Interviewer: The target is a DUF3791 domain-containing protein from Prevotellaceae, possibly just one domain of it: MLRDSQLWMKIGRVCALLAERLDISPERAFDIFQNSKTCDLLHDERSLLYLMSDRYIVEDVVNEIALQA

The starting antibody Fv, numbered sequentially along each chain, is: VH: QVQLQESGPGLVAPSQSLSITCTVSGFSLTSYNVNWVRQPPGKGLEWLGMIDWDGNAYYNSALKSRLSISKDNSKSQVFLKMNSLHTDDTARYYCARIEDGSSDYWGQGTTLTVSS VL: DIVLTQSPASLSASVGETVTITCRASGNIGLFVAWYQQKQGKSPQLLVYYASNLADGVPSRFSGSGSGTQYSLKINSLQPDDFGSYYCQHYYITPFTFGGGTKLEIK

Backbone model:
Amino acid sequence: MLRDSQLWMKIGRVCALLAERLDISPERAFDIFQNSKTCDLLHDERSLLYLMSDRYIVEDVVNEIALQA
Amino acid sequence: QVQLQESGPGLVAPSQSLSITCTVSGFSLTSYNVNWVRQPPGKGLEWLGMIDWDGNAYYNSALKSRLSISKDNSKSQVFLKMNSLHTDDTARYYCARIEDGSSDYWGQGTTLTVSS
Amino acid sequence: DIVLTQSPASLSASVGETVTITCRASGNIGLFVAWYQQKQGKSPQLLVYYASNLADGVPSRFSGSGSGTQYSLKINSLQPDDFGSYYCQHYYITPFTFGGGTKLEIK
């Protein structure tokens, strides 16, 4: 089980990488992440998404956006 | 270079307990998760459970009451224990390394036969 | 638990043919799908991860696709070495179940 502080730090790293990946502001990246199904899954106790690398999670968000287009 | 090898008792009587050891090399158990999977003769693959790098174990709900997964990071070993064996537990048992959710390296497997 | 239903359960095909194996999930599993090949008497080997990414060393005649609840593994121009069993697996939420398998036999 990931502690709240460890999960928060992971979210911070993921959002920074997402901002770089999409060439957007950190604030915009956080908003996108917070509204994503990827974020919902990261918080789901039955999911082990938090064990994936930060870049893996970023790409899951990117793919979610692409599928909505 | 990445290798996993399972070892176990081979033959066990019903109602007894199983203990299988997965010995790994070429990677650290503090950096990778490990799956346990079995395959009854002539049948498909069944996920048994896994252990993450922090030592938390996760189990197939159908088997959870009988399963225990643990590890010893310093010995590079992962352990599968199963109680109250019955003949339906006869299968080939595999361990596999998990990379971002999928199992990229598998052991050769070890056969368990549960018979009187 | 999320159930994966593979079809067909068995398939006969000739070298050079193109085949498609499907995997249907009982609930949304996103892109968290892997495909494994198991040759007779051998351990499973990873072919595809994250629904469509080829594992290292896997020939490009293999391709995976799908999202949501429907996934496919396509094998173009079958080779003799491709005959065996194929399994999908999801890793969306525990338990990380496998499909029932598809046996691909030489015609």
């Amino acid at each position: 089980m990931l502690r709240d502080s460890q999960l928060w730090m992971k979210i911070g790293r993921v959002c920074a990488l997402l901002a770089e990946r999409l060439d957007i502001s950190p604030e915009r990246a956080f908003d996108i992440f917070q509204n994503s199904k990827t974020c919902d899954l990261l918080h789901d106790e039955r999911s082990l998404l938090y064990l994936m690398s930060d870049r893996y999670i970023v790409e899951d968000v990117v793919n979610e956006i692409a599928l909505q287009a | 270079q990445v290798q996993l090898q399972e070892s176990g008792p081979g033959l066990v009587a019903p109602s007894q307990s199983l203990s299988i050891t997965c010995t790994v090399s070429g990677f650290s158990l503090t950096s990778y998760n490990v799956n346990w999977v079995r395959q009854p003769p002539g049948k498909g693959l069944e996920w048994l459970g896994m252990i993450d790098w922090d030592g938390n174990a996760y189990y197939n709900s159908a088997l959870k009451s009988r399963l225990s997964i643990s590890k010893d990071n310093s010995k590079s070993q992962v352990f599968l224990k199963m109680n109250s064996l019955h003949t339906d537990d006869t299968a080939r048992y595999y361990c596999a390394r998990i990379e971002d959710g999928s199992s990229d390296y598998w052991g050769q497997g070890t056969t368990l036969t549960v018979s009187s | 638990d999320i159930v994966l239903t593979q079809s067909p359960a068995s398939l006969s095909a000739s070298v050079g043919e193109t085949v498609t194996i499907t995997c249907r999930a009982s609930g949304n599993i996103g892109l968290f799908v892997a495909w494994y090949q198991q040759k007779q008497g051998k351990s499973p080997q990873l072919l595809v991860y994250y629904a469509s990414n080829l594992a290292d060393g896997v020939p490009s005649r293999f391709s995976g696709s799908g999202s949501g609840t429907q996934y496919s593994l396509k094998i173009n121009s079958l080779q003799p070495d491709d005959f065996g069993s194929y399994y999908c697996q999801h890793y969306y939420i525990t338990p990380f179940t496998f499909g029932g398998g598809t046996k691909l036999e030489i015609k």

Designer: All structures and binding outcomes here are computed, and no experiment supports them.

Interviewer: Is binding predicted to improve with light-chain F32G/Y50V/F96R?

Designer: No, it worsens. G32 gives up contact with target L41, L49 and D60, V50 loses the hydrogen bond to target D60, and R96 leaves target L48. The pose shifts, and the three substitutions' effects cannot be separated.

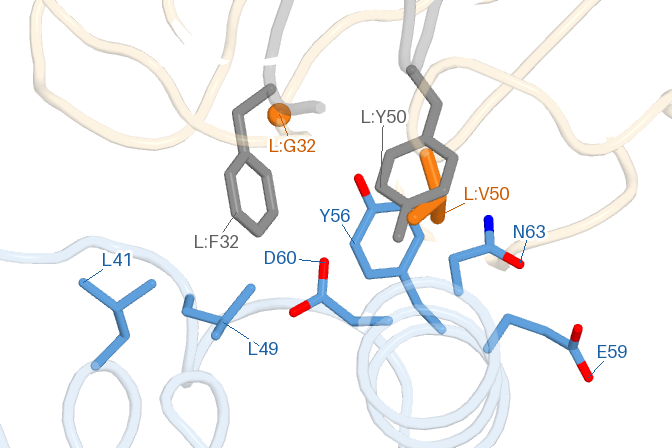
Light-chain Y50V and F32G are shown near target L41, Y56, D60 and N63, with old side chains gray, new ones orange and target residues blue. Dashes in these pictures mark polar contacts in a single prediction; the text counts only contacts that most of the models share.

Interviewer: How does light-chain F96W alter the modelled interaction?

Designer: It enhances it, making this the best design so far. Both residues rest against target L48 from CDR-L3, and the larger ring may cover that hydrophobic side chain more fully.

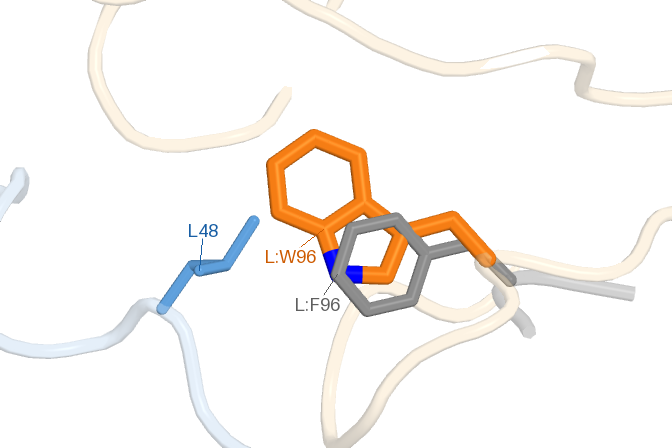
Light-chain F96W is shown with target L48.

Interviewer: Would light-chain F32Y be expected to bind less well than the best design so far?

Designer: Yes, less well. This CDR-L1 ring still touches target L41, L49, Y56 and D60, and adds a hydrogen bond to D60. The contacts don't explain the decline.

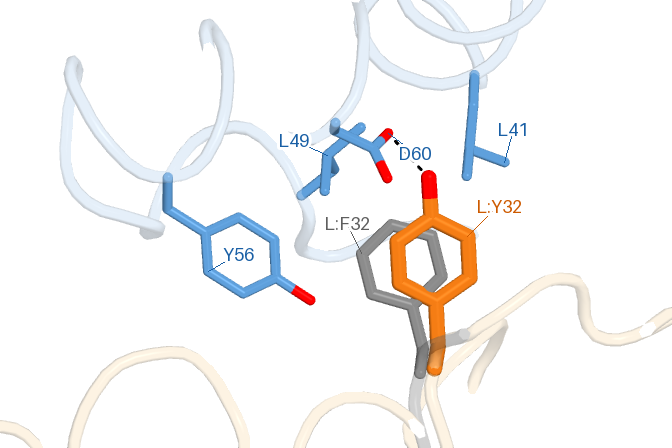
Light-chain F32Y is shown with target L41, L49, Y56 and D60.

Interviewer: Does light-chain F32L give better predicted binding?

Designer: No, worse. Of phenylalanine's target partners, leucine keeps only Y56, with apparently nothing to compensate.

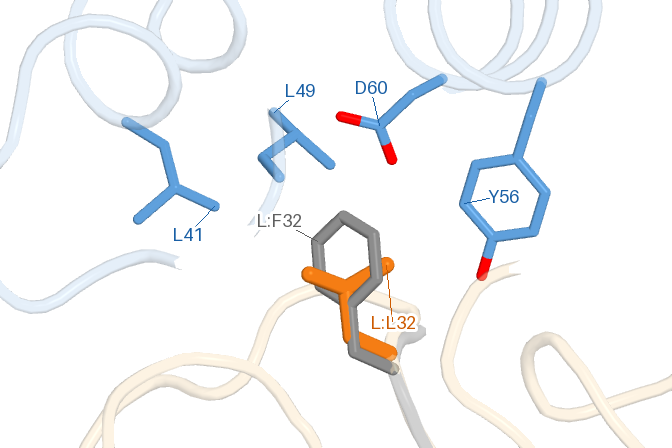
Light-chain F32L is shown with target L41, L49, Y56 and D60.

Interviewer: What does heavy-chain D100H do to the computed interaction?

Designer: It diminishes it greatly. In CDR-H3, aspartate hydrogen-bonds to both the backbone and side chain of target S53. Histidine lies against target M52 and Y56 but makes neither bond, so the compact carboxylate probably anchors this loop.

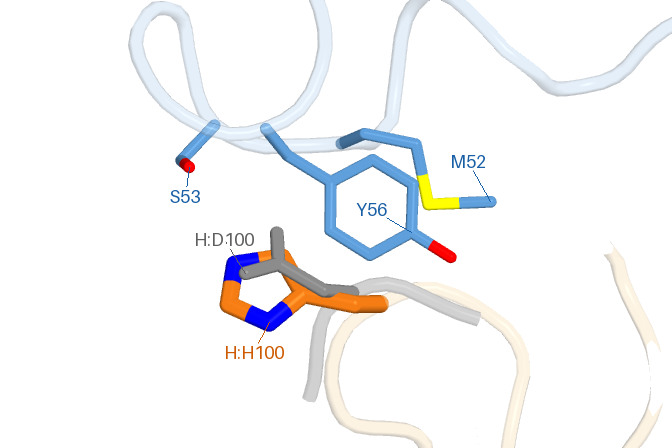
Heavy-chain D100H is shown with target M52, S53 and Y56.

Interviewer: Would light-chain I93R weaken predicted binding?

Designer: Yes, sharply. Isoleucine in CDR-L3 nestles against target R46 and S47. Arginine gains a salt bridge to target D44, but leaves S47 and brings positive charge close to R46. That repulsion may outweigh the gain.

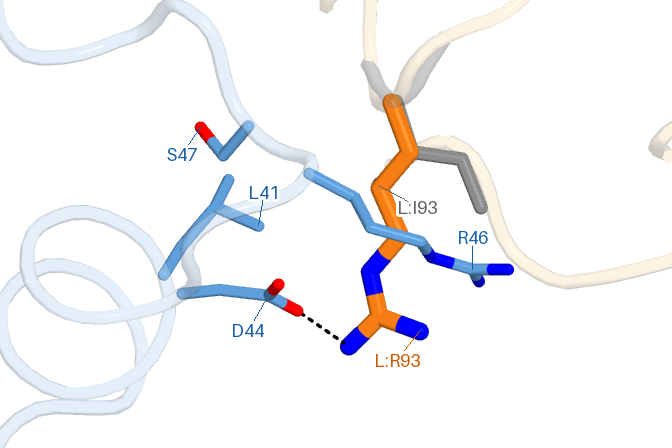
Light-chain I93R is shown with target L41, D44, R46 and S47.

Interviewer: Is binding expected to improve with light-chain F32G alone?

Designer: No, it stays about the same, so F32 remains. Glycine only grazes target Y56, but neighbors adjust: light-chain Y50 reaches target E59, and light-chain Y91 trades its hydrogen bond to Y56 for packing. This may offset the missing ring.

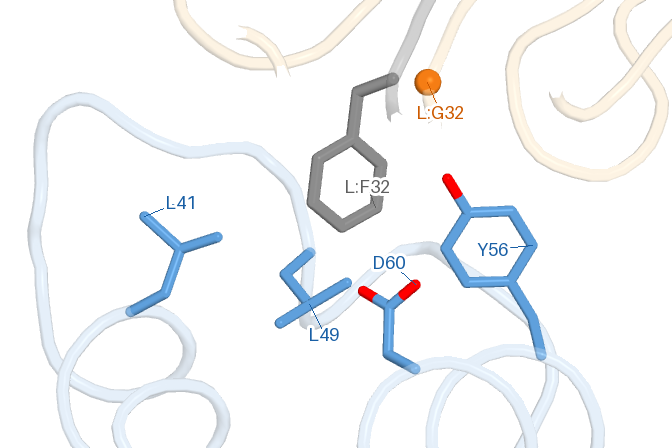
Light-chain F32G is shown with target L41, L49, Y56 and D60.

Interviewer: How does light-chain T94L alter the predicted interaction?

Designer: It leaves it essentially unaltered, and threonine stays. Leucine loses the side-chain hydrogen bond to target R46's backbone, but keeps the bond between the two backbones and contact with target L48. The main chain seems to matter more here.

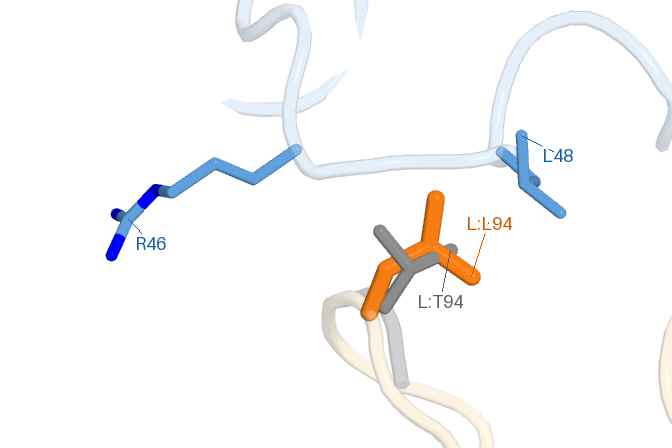
Light-chain T94L is shown with target R46 and L48.

Interviewer: Would light-chain F32H be expected to bind less well?

Designer: No, better, and it joins W96 in the best design so far. Histidine gives up some hydrophobic contact but hydrogen-bonds to both target Y56 and D60, while light-chain Y91 switches from bonding with Y56 to leaning against it. Tyrosine also bonded to D60, so the benefit may lie in a small polar ring engaging both partners.

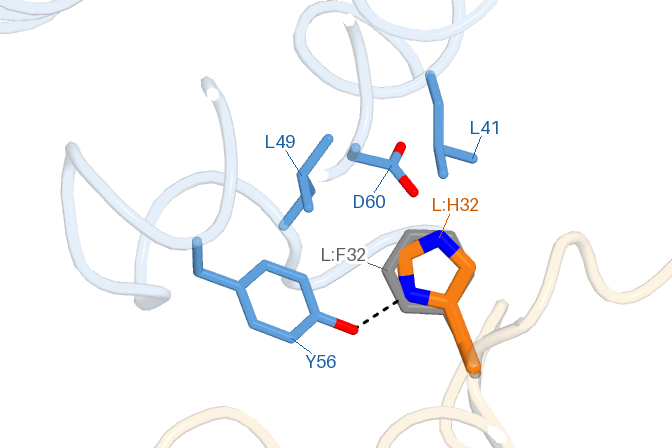
Light-chain F32H is shown with target L41, L49, Y56 and D60.

Interviewer: Does heavy-chain M50I improve modelled binding?

Designer: No, it is about the same, so methionine stays. From CDR-H2, methionine reaches target L48 and L51, which the shorter isoleucine only brushes. New contacts from light-chain Y91 and W96 to target M52 may compensate.

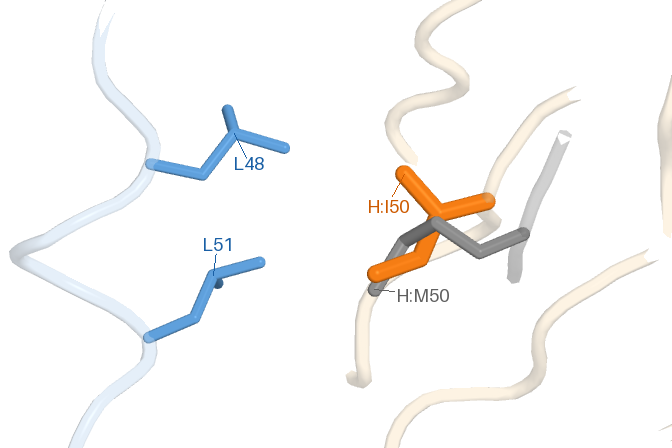
Heavy-chain M50I is shown with target L48 and L51.

Interviewer: What does light-chain L31Y/Y50K/Y92E do to the predicted interaction?

Designer: It diminishes it severely. Position 31 moves from target N63 to L67, K50 forms a salt bridge with target D60, and E92 puts a charge against hydrophobic target L41. Light-chain H32 also loses its bond to target Y56. No single substitution can be blamed.

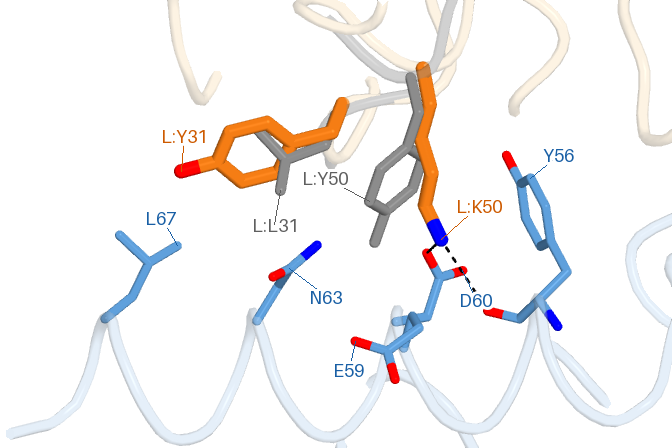
Light-chain Y50K and L31Y are shown with target Y56, D60, N63 and L67.

Interviewer: Would heavy-chain N33P/D52A with light-chain L31S weaken computed binding?

Designer: No, they strengthen it, and all three enter the best design so far. P33, like asparagine, only skims target L51. A52 keeps aspartate's contact with that leucine without the charge, and S31 eases away from target N63. Meanwhile heavy-chain W53 and D54 engage target Y50, and light-chain Y50 regains a hydrogen bond to N63. Smaller side chains may let neighbors settle, though credit belongs to the set.

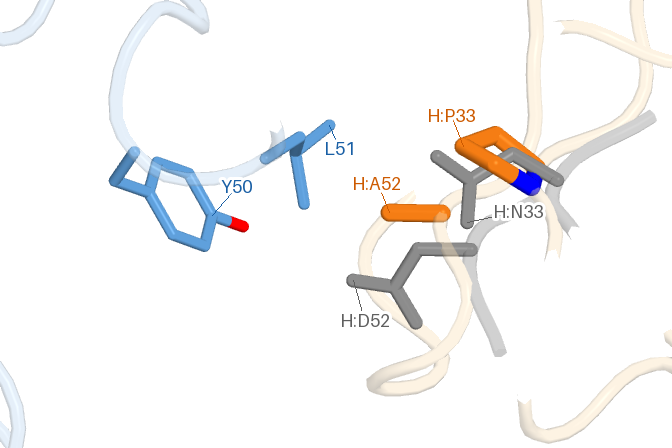
Heavy-chain D52A and N33P are shown with target Y50 and L51.

Interviewer: Is predicted binding better with heavy-chain D54L and light-chain G30K/Y92R?

Designer: No, far worse. L54 cannot keep the hydrogen bond to target Y50, and R92 largely lets go of target L41. K30 gains a bond to target T38 and a salt bridge to target E64, apparently too little to rescue the combination.

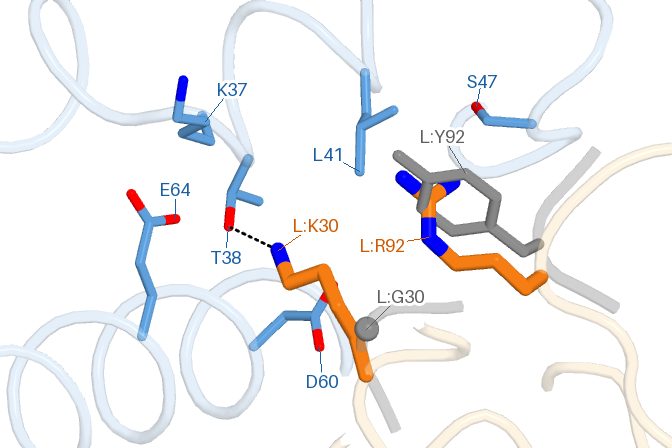
Light-chain G30K and Y92R are shown with target T38, L41, S47 and E64.

Interviewer: How does light-chain Y50W alter the modelled interaction?

Designer: It weakens it greatly. Tyrosine in CDR-L2 lies against target Y56 and hydrogen-bonds to target D60 and N63. Tryptophan still meets Y56 and reaches target E59, but loses both bonds, suggesting that bulk cannot replace the hydroxyl.

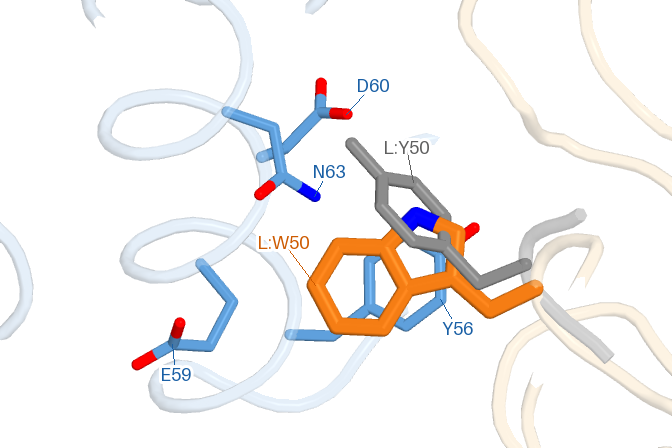
Light-chain Y50W is shown with target Y56, E59, D60 and N63.

Interviewer: Would heavy-chain G101T with light-chain N28T/T94L be expected to bind less well?

Designer: Yes, much less well. T101 adds a hydrogen bond to target R55, and position 28 has no stable contact either way. The pose shifts, L94 loses the backbone bond to target R46, and heavy-chain M50 and Y58 leave target L48. T94L alone was tolerated earlier, so crowding at 101 is a plausible but unproven cause.

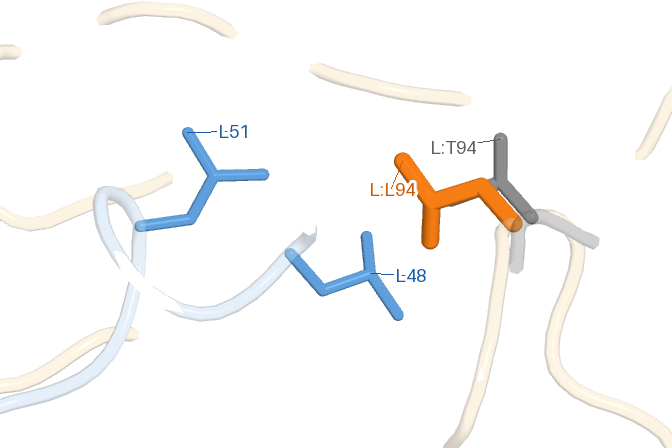
Light-chain T94L is shown with target L48 and L51, the old binder overlaid on the new pose.

Interviewer: Does light-chain Y91F improve predicted binding?

Designer: No, it is about the same, and tyrosine stays. Either ring sits against target Y56, so the hydroxyl appears dispensable in this design.

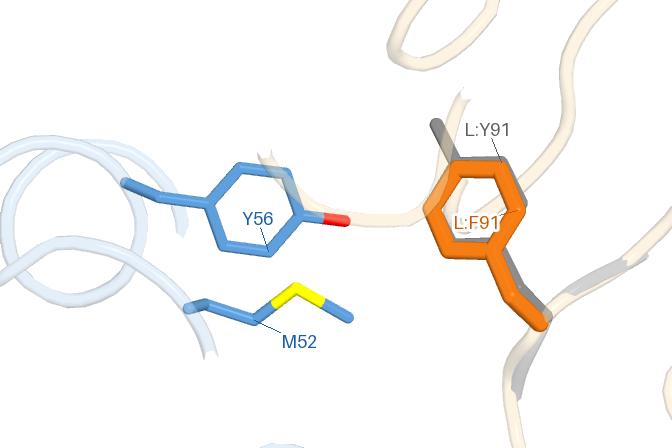
Light-chain Y91F is shown with target M52 and Y56.

Interviewer: What does heavy-chain D100W do to the computed interaction?

Designer: It diminishes it greatly. Tryptophan contacts target Y56 and E59 but, like histidine, forfeits both bonds to target S53. The pose shifts, and heavy-chain W53 and D54 lose their hold on target Y50. Aspartate again appears to be an anchor.

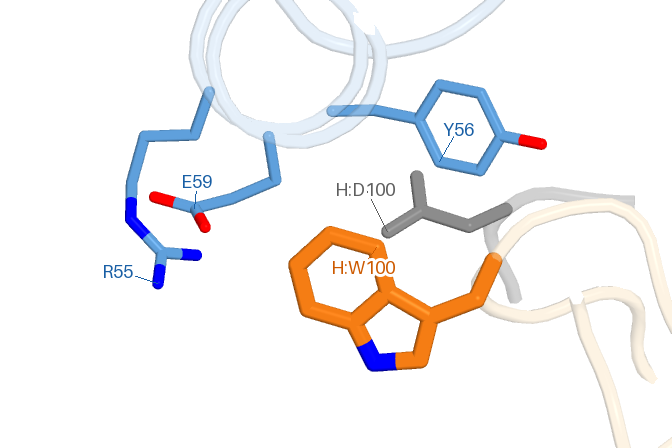
Heavy-chain D100W is shown with target R55, Y56 and E59, the old binder overlaid on the new pose.

Interviewer: Which design comes out best overall?

Designer: The one with heavy-chain N33P/D52A and light-chain L31S/F32H/F96W, confidently modelled and predicted to bind far better than the start: VH: QVQLQESGPGLVAPSQSLSITCTVSGFSLTSYPVNWVRQPPGKGLEWLGMIAWDGNAYYNSALKSRLSISKDNSKSQVFLKMNSLHTDDTARYYCARIEDGSSDYWGQGTTLTVSS VL: DIVLTQSPASLSASVGETVTITCRASGNIGSHVAWYQQKQGKSPQLLVYYASNLADGVPSRFSGSGSGTQYSLKINSLQPDDFGSYYCQHYYITPWTFGGGTKLEIK

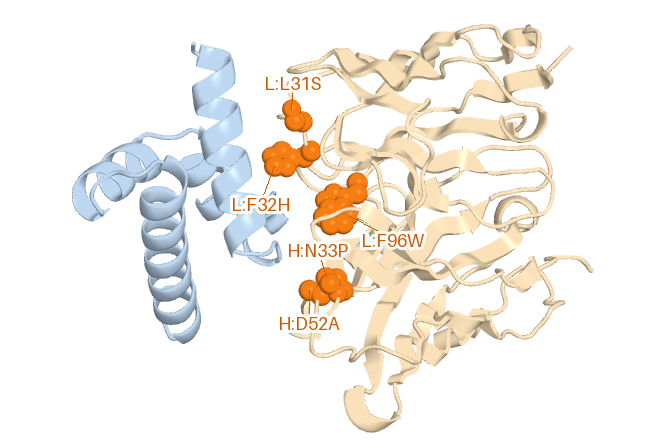
The final complex shows the target in pale blue, the binder in pale orange and the changed side chains as orange spheres.

Interviewer: What does this target want from a binder?

Designer: The predictions favor hydrophobic cover for target L48 and L51, from light-chain W96 and heavy-chain M50, W53 and Y58, with light-chain Y92 against target L41. They also favor well-placed hydrogen bonds: heavy-chain D100 to target S53, heavy-chain D54 and Y58 to target Y50, light-chain H32 to target Y56 and D60, light-chain Y50 to target D60 and N63, and the backbone of light-chain 94 to target R46.

Small residues at heavy-chain 33 and 52 and light-chain 31 are favored as a group, while heavy-chain 50 and light-chain 91 and 94 tolerate modest changes. The predictions argue against large rings at heavy-chain 100, tryptophan at light-chain 50, tyrosine or leucine at light-chain 32, positive charge beside target R46, and trading established contacts for a new salt bridge.